# Substitutions in a minibinder against mouse IGFBP-3

The target was the N-terminal domain of mouse insulin-like growth factor-binding protein 3 (IGFBP-3). Its site comprised several loops, a short stretch of strand and a helix bearing leucines and an arginine.

Target sequence: PVVRCEPCDARALSQCAPPPTAPACTELVREPGCGCCLTCALREGDACGVYTERCGTGLRCQPRPAEQYPLRALLNGRGFCANA

Starting binder, 93 residues: GAEETLQMLRKKAIALVEFLEDQGFINEKQRRDFIKVVLKAKNSKELLDRFYKFAKKVFANRPSLFQQFKDEFIKAVRKLKARGEIDFDVDLN

This is the structural model for those sequences.
């Protein structure tokens, strides 16, 4: 995948796999890291982290409340999507 | 090849910086400024060295968070070396 932190052009978008569609995917979000491809947003309660797909609108990837090592957990995909 | 590795590392560095902003560890200006550094880095060594120094500054007053970052960063570098994707050591000072 191409890394762009500017508007994605048709050439960059043509390199993406087709995005998922309903009903399997209810919201599309741009992949993290200035990538151009659309991915299916994670839903409330889904496991997430720094390098996973992004949580959907109104949600944030958070460590569990009792997590002793919150940044380690998030770097390893052990967060969860919760209301921001 | 080396260019593919650099692009993959750029994407991961930017994802982490976006995440740090989302979590409130850095502000928008810090994110924008460091993304420029990531995009200007000429090779994987420069990128990884600069990223480590950036994280050290971001977590200067949060030693537990910095240690968590450092442990995972070292693991990631070791994996890159084991896969033959890099052949250098990162400056951890």

The binder's helix 1 lay across the target's loops and strand, helix 2 met its N-terminal segment, and helices 3 and 4 faced its helix. All structures and binding outcomes described here were computed, not measured. Each step was made on, and compared with, the best design so far, called the parent.

## Asp87Asn

Asp87Asn had no net effect on predicted binding. The substitution removed a charge from a binder loop, where neither side chain held a contact with the target. Elsewhere, binder Leu16 and Leu39 lost touch with target Leu75 and Cys5, respectively. The parent was kept.

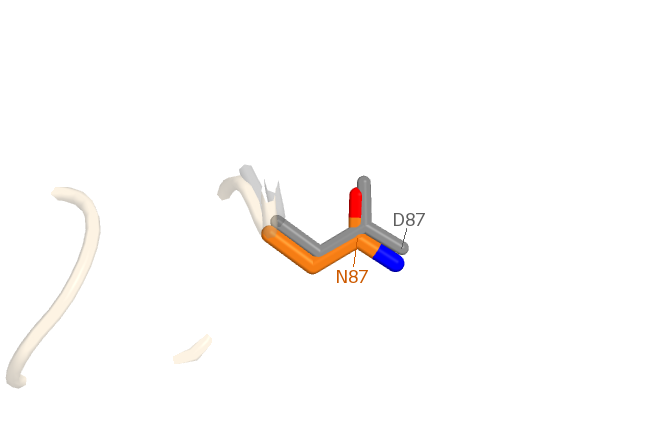
Asp87Asn, with the old side chain gray and the new one orange; target residues, blue in close-ups, are too distant to appear here. Dashes in these pictures mark polar contacts in a single prediction; only those that persist from model to model count as bonds in the text.

## Gln7Tyr/Ala15Arg/Leu16Val

The Gln7Tyr/Ala15Arg/Leu16Val variant's predicted affinity was maintained. In helix 1, Tyr7 lay along target Pro1 to Val3, Arg15 added hydrogen bonds to the backbone of target Tyr51 and Thr52, and the shorter Val16 exchanged target Leu75 for Tyr51. Binder Lys11 lost its salt bridge to target Glu31, so gains and losses may have cancelled. None was carried forward.

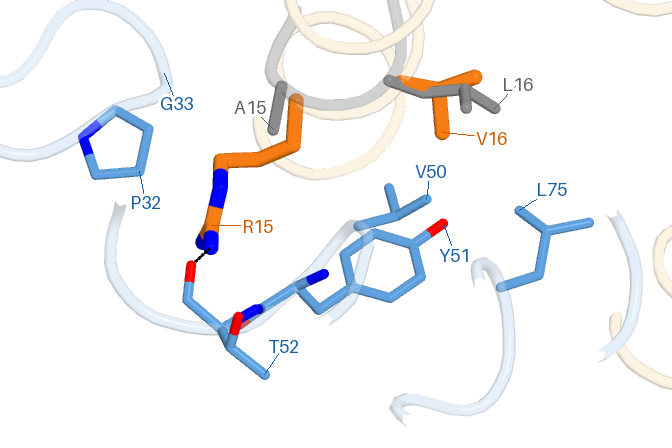
Ala15Arg and Leu16Val with target Pro32, Gly33, Val50, Tyr51, Thr52 and Leu75.

## Ala76Phe

The Ala76Phe variant and the parent were predicted to bind about equally. Neither the methyl group nor the much larger ring engaged the target from this helix 4 position. Small contact shifts occurred elsewhere, mostly around the target's N-terminus, and alanine stayed.

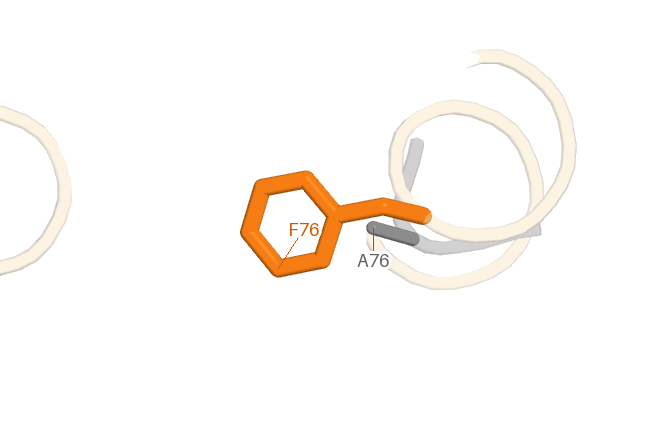
Ala76Phe, with no target residue near enough to draw.

## Gly1Ser/Phe34Glu/Arg83Ala

Relative to the parent, Gly1Ser/Phe34Glu/Arg83Ala was predicted to bind better. These positions, at the binder's N-terminus and in helices 2 and 4, had no lasting contact with the target before or after. The contacts therefore did not explain the gain, and no single substitution could be credited. All three entered the new parent.

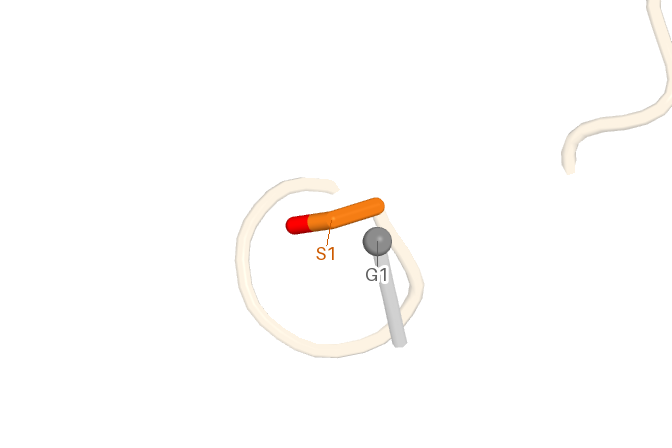
Gly1Ser, with no target residue within drawing range.

## Glu72Tyr

Modelling suggested that Glu72Tyr did not affect recognition of the target. In helix 4, Glu72 had formed a salt bridge with target Arg72 and a hydrogen bond with target Asn76. Tyrosine instead rested against target Tyr51, Leu75 and Asn76, and binder Asp71 also lost its bridge to the arginine. The ring's packing may have compensated for the lost polar bonds. Glutamate was retained.

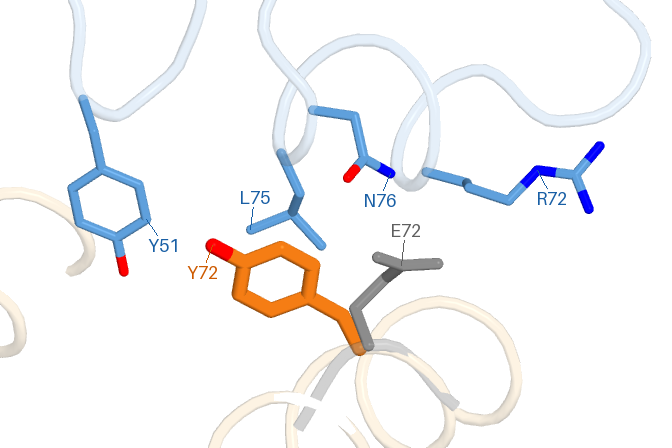
Glu72Tyr with target Tyr51, Arg72, Leu75 and Asn76.

## Gln7Phe/Gln23Gly/Gln68Glu

Gln7Phe/Gln23Gly/Gln68Glu was computed to be on par with the parent. Phe7 covered target Pro1 to Val3, while Gly23, further along helix 1, gave up a hydrogen bond to the backbone of target Cys61. In helix 4, Glu68 kept the hydrogen bonds to the backbone of target Leu71 and Arg72 but no longer leaned against that arginine. The set was not adopted.

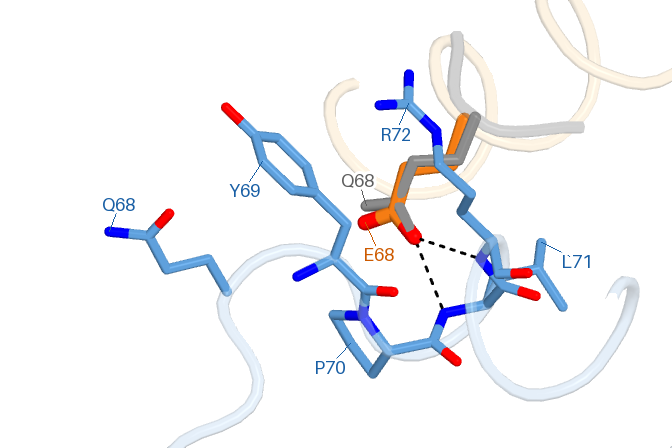
Binder Gln68Glu with the target's own Gln68, Tyr69, Pro70, Leu71 and Arg72.

## Ala15Ile

Ala15Ile enhanced predicted binding. From the middle of helix 1, alanine had touched target Pro32 and Tyr51; isoleucine kept both and also reached Val50. The backbone of binder Lys12 gained a hydrogen bond to target Tyr51, and binder Leu39 met target Val3.

The branched hydrocarbon probably filled a nonpolar space that alanine left open. Arginine, tried earlier alongside other substitutions, had added bulk without reaching target Val50. Ile15 was carried forward.

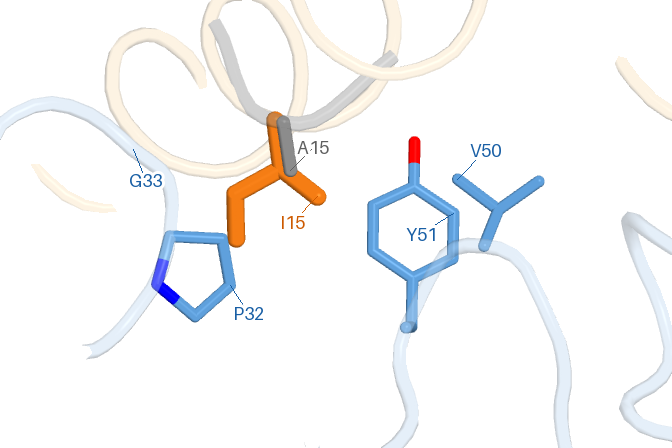
Ala15Ile with target Pro32, Gly33, Val50 and Tyr51.

## Arg32Lys

The Arg32Lys variant's computed affinity was essentially unchanged. The exchange preserved a positive charge in helix 2, at a position where neither residue engaged the target. The parent stood.

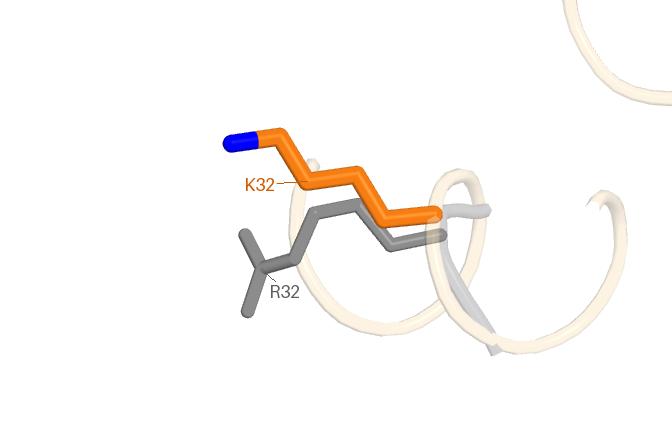
Arg32Lys, with no target residue close enough to show.

## Arg10Lys

Set against the parent, Arg10Lys was predicted to bind slightly more tightly. Arginine had made no stable target contact from this helix 1 position, and lysine only grazed target Val3, too little to explain the small gain with confidence. Lys10 joined the parent.

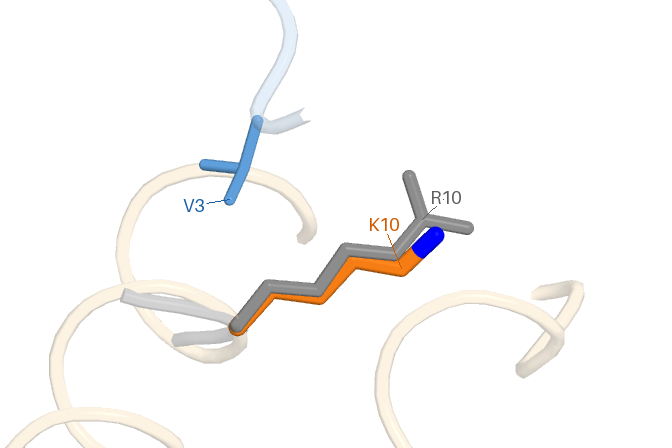
Arg10Lys with target Val3.

## Gln7Asn

Relative to the parent, Gln7Asn was expected to bind slightly worse. In this parent, Gln7 rested against target Val2 and hydrogen-bonded to the backbone of Val3. Asparagine, one methylene shorter, bonded to the backbone of target Pro1 instead, and binder Lys11 lost its bond to target Pro32. The reduced reach may have carried a small cost, and glutamine was kept.

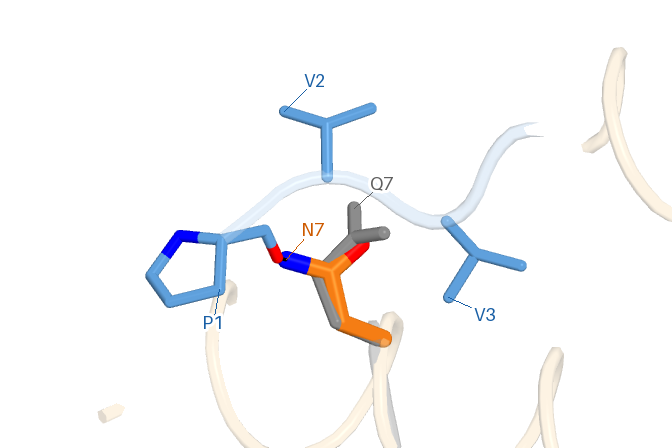
Gln7Asn with target Pro1, Val2 and Val3.

## Phe69Trp

The model indicated that Phe69Trp left recognition about the same. Phenylalanine in helix 4 had only brushed target Leu71 and Leu75, whereas the larger indole settled against Leu75. The closer fit brought no evident benefit and was not carried forward.

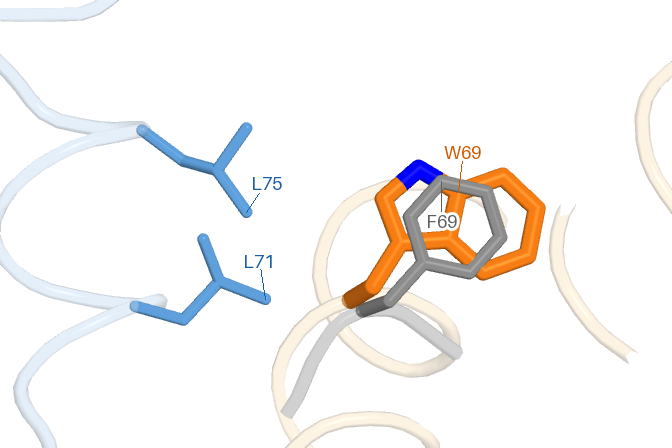
Phe69Trp with target Leu71 and Leu75.

## Lys12Phe/Ile35Tyr/Glu72Asp

Lys12Phe/Ile35Tyr/Glu72Asp came out level with the parent in predicted binding. Phe12 in helix 1 preserved the contacts with target Tyr51, and Tyr35 in helix 2 those with target Cys5 and Cys34. The shorter Asp72 still met target Leu75 and Asn76 but lost the salt bridge to Arg72, again suggesting that this bridge was dispensable. Elsewhere, binder Lys11 lost its hydrogen bonds to the target backbone, while binder Glu18 paired with target Arg30. The parent remained.

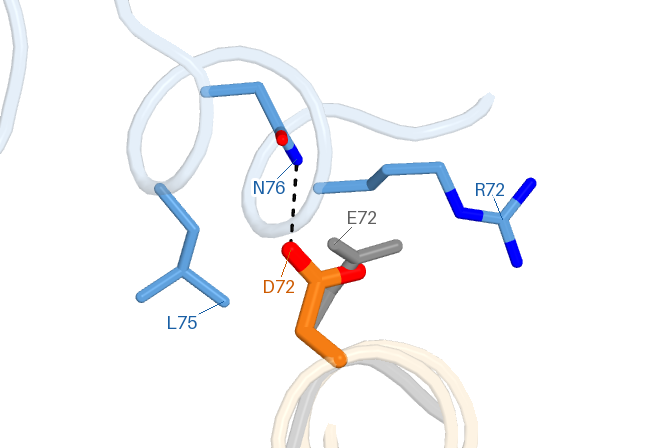
Glu72Asp with target Arg72, Leu75 and Asn76.

## Phe59Leu

Phe59Leu produced no net change in modelled binding. The ring in helix 3 had sat against target Leu71, which the smaller leucine scarcely reached. Binder Leu65 and Gln68 still covered that residue, perhaps making the loss tolerable. Phenylalanine stayed.

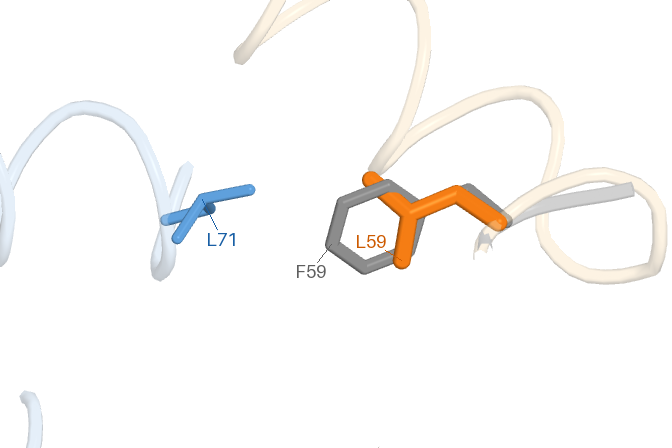
Phe59Leu with target Leu71.

## Leu65Tyr

The Leu65Tyr variant's predicted affinity held steady. Tyrosine in helix 4 kept the contact with target Leu71 and extended to Pro70. As at binder position 69, extra aromatic surface against the target helix appeared to add little, and leucine was retained.

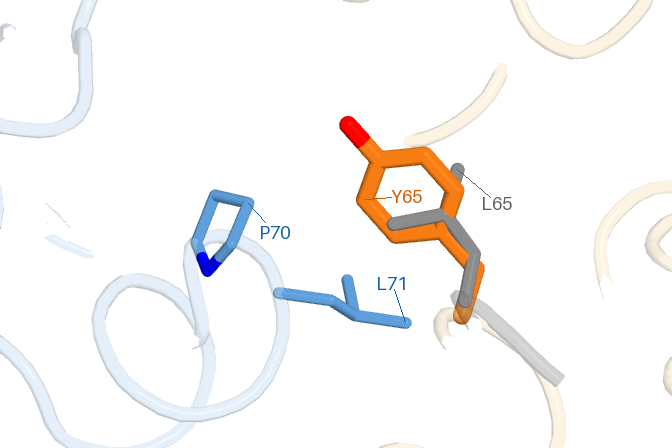
Leu65Tyr with target Pro70 and Leu71.

## Gln7Asn/Asp22Glu/Lys57Gly

The Gln7Asn/Asp22Glu/Lys57Gly variant and the parent were computed to bind similarly. Asn7 again bonded to the backbone of target Pro1, this time also touching Val3. Glu22 in helix 1 lay against target Arg60 as aspartate had, and position 57 in helix 3 remained out of contact. The slight penalty of Gln7Asn alone was not apparent, for reasons the contacts did not settle. None of the three was kept.

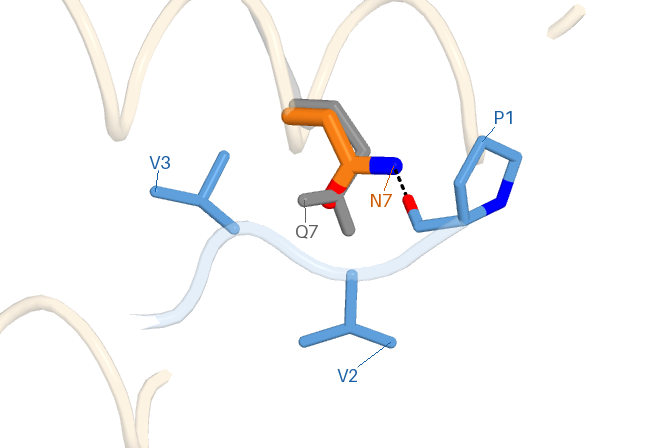
Gln7Asn beside target Pro1, Val2 and Val3.

## Ile14Gln

Compared with the parent, Ile14Gln was predicted to bind worse. Isoleucine in helix 1 had fitted against target Gly33 and Cys34, but glutamine held only Gly33. Binder Ile35 also lost target Cys34, and binder Gln7 lost target Val2 and Val3, although helix 2 picked up contacts with target Val2 and Arg4. A polar amide probably suited this glycine and cysteine surface poorly and disturbed the neighbouring packing. Isoleucine was retained.

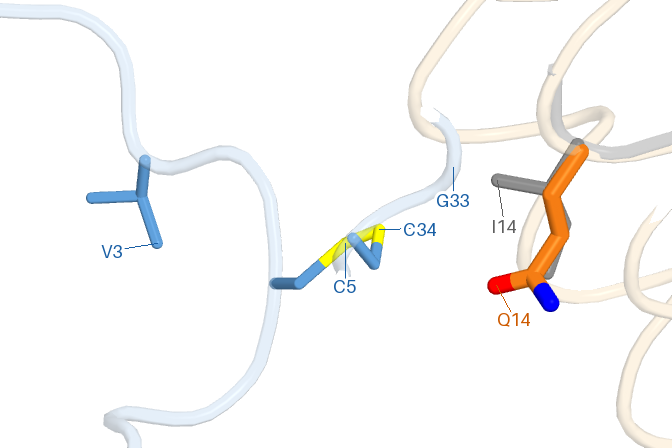
Ile14Gln with target Val3, Cys5, Gly33 and Cys34.

## Gln23His

Modelling suggested that Gln23His neither helped nor hindered recognition. Histidine, also able to donate and accept hydrogen bonds, preserved the bond to the backbone of target Cys61 and added contact with target Arg60. Binder Asp22 gained a salt bridge to that arginine, without evident benefit. The parent was unchanged.

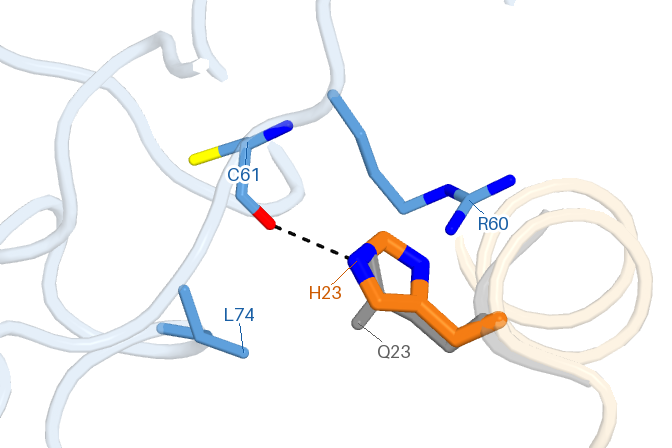
Gln23His with target Arg60, Cys61 and Leu74.

## Gly1Ser/Arg10Lys/Ala15Ile/Phe34Glu/Arg83Ala

The best design overall combined these five retained substitutions. Its predicted binding was far better than that of the starting binder, and its interface was modelled with confidence.

Final sequence: SAEETLQMLKKKAIILVEFLEDQGFINEKQRRDEIKVVLKAKNSKELLDRFYKFAKKVFANRPSLFQQFKDEFIKAVRKLKAAGEIDFDVDLN

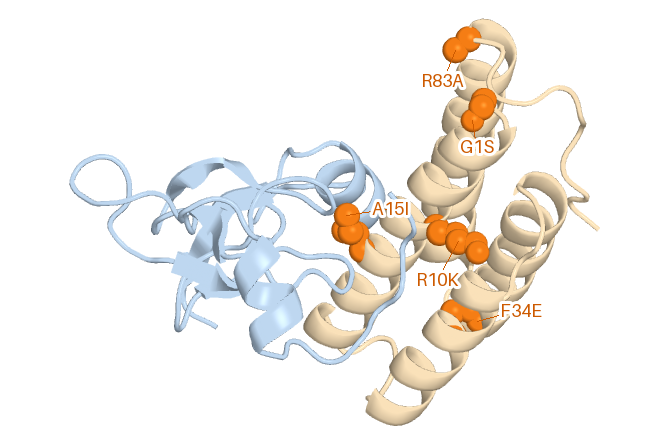
The final complex, with the target pale blue, the binder pale orange and side chains that differ from the start as orange spheres.

## What the target wants from a binder

The predictions favored branched nonpolar side chains at the centre of helix 1: Ile14 against target Gly33 and Cys34, and Ile15 against target Pro32, Val50 and Tyr51. These positions gave the clearest single-substitution effects. Binder Leu16 and Phe19 extended the hydrophobic face to target Leu75 and Leu74, while binder Ile35 and Leu39 covered the region around target Cys5.

Polar residues flanked this core. Binder Gln7, Lys11, Glu18 and Gln23 hydrogen-bonded to the target backbone, and Glu18 also paired with target Arg54. At the target helix, binder Phe59, Leu65 and Gln68 surrounded target Leu71, and the acidic Asp71 and Glu72 faced target Arg72. Several of these positions were never varied, so their roles rested on modelled contacts alone.

The predictions argued against a polar residue such as glutamine at binder position 14, one as small as alanine at 15 and, more weakly, asparagine at 7. Larger aromatics against the target helix and an added salt bridge to target Arg60 were tolerated but brought no predicted gain.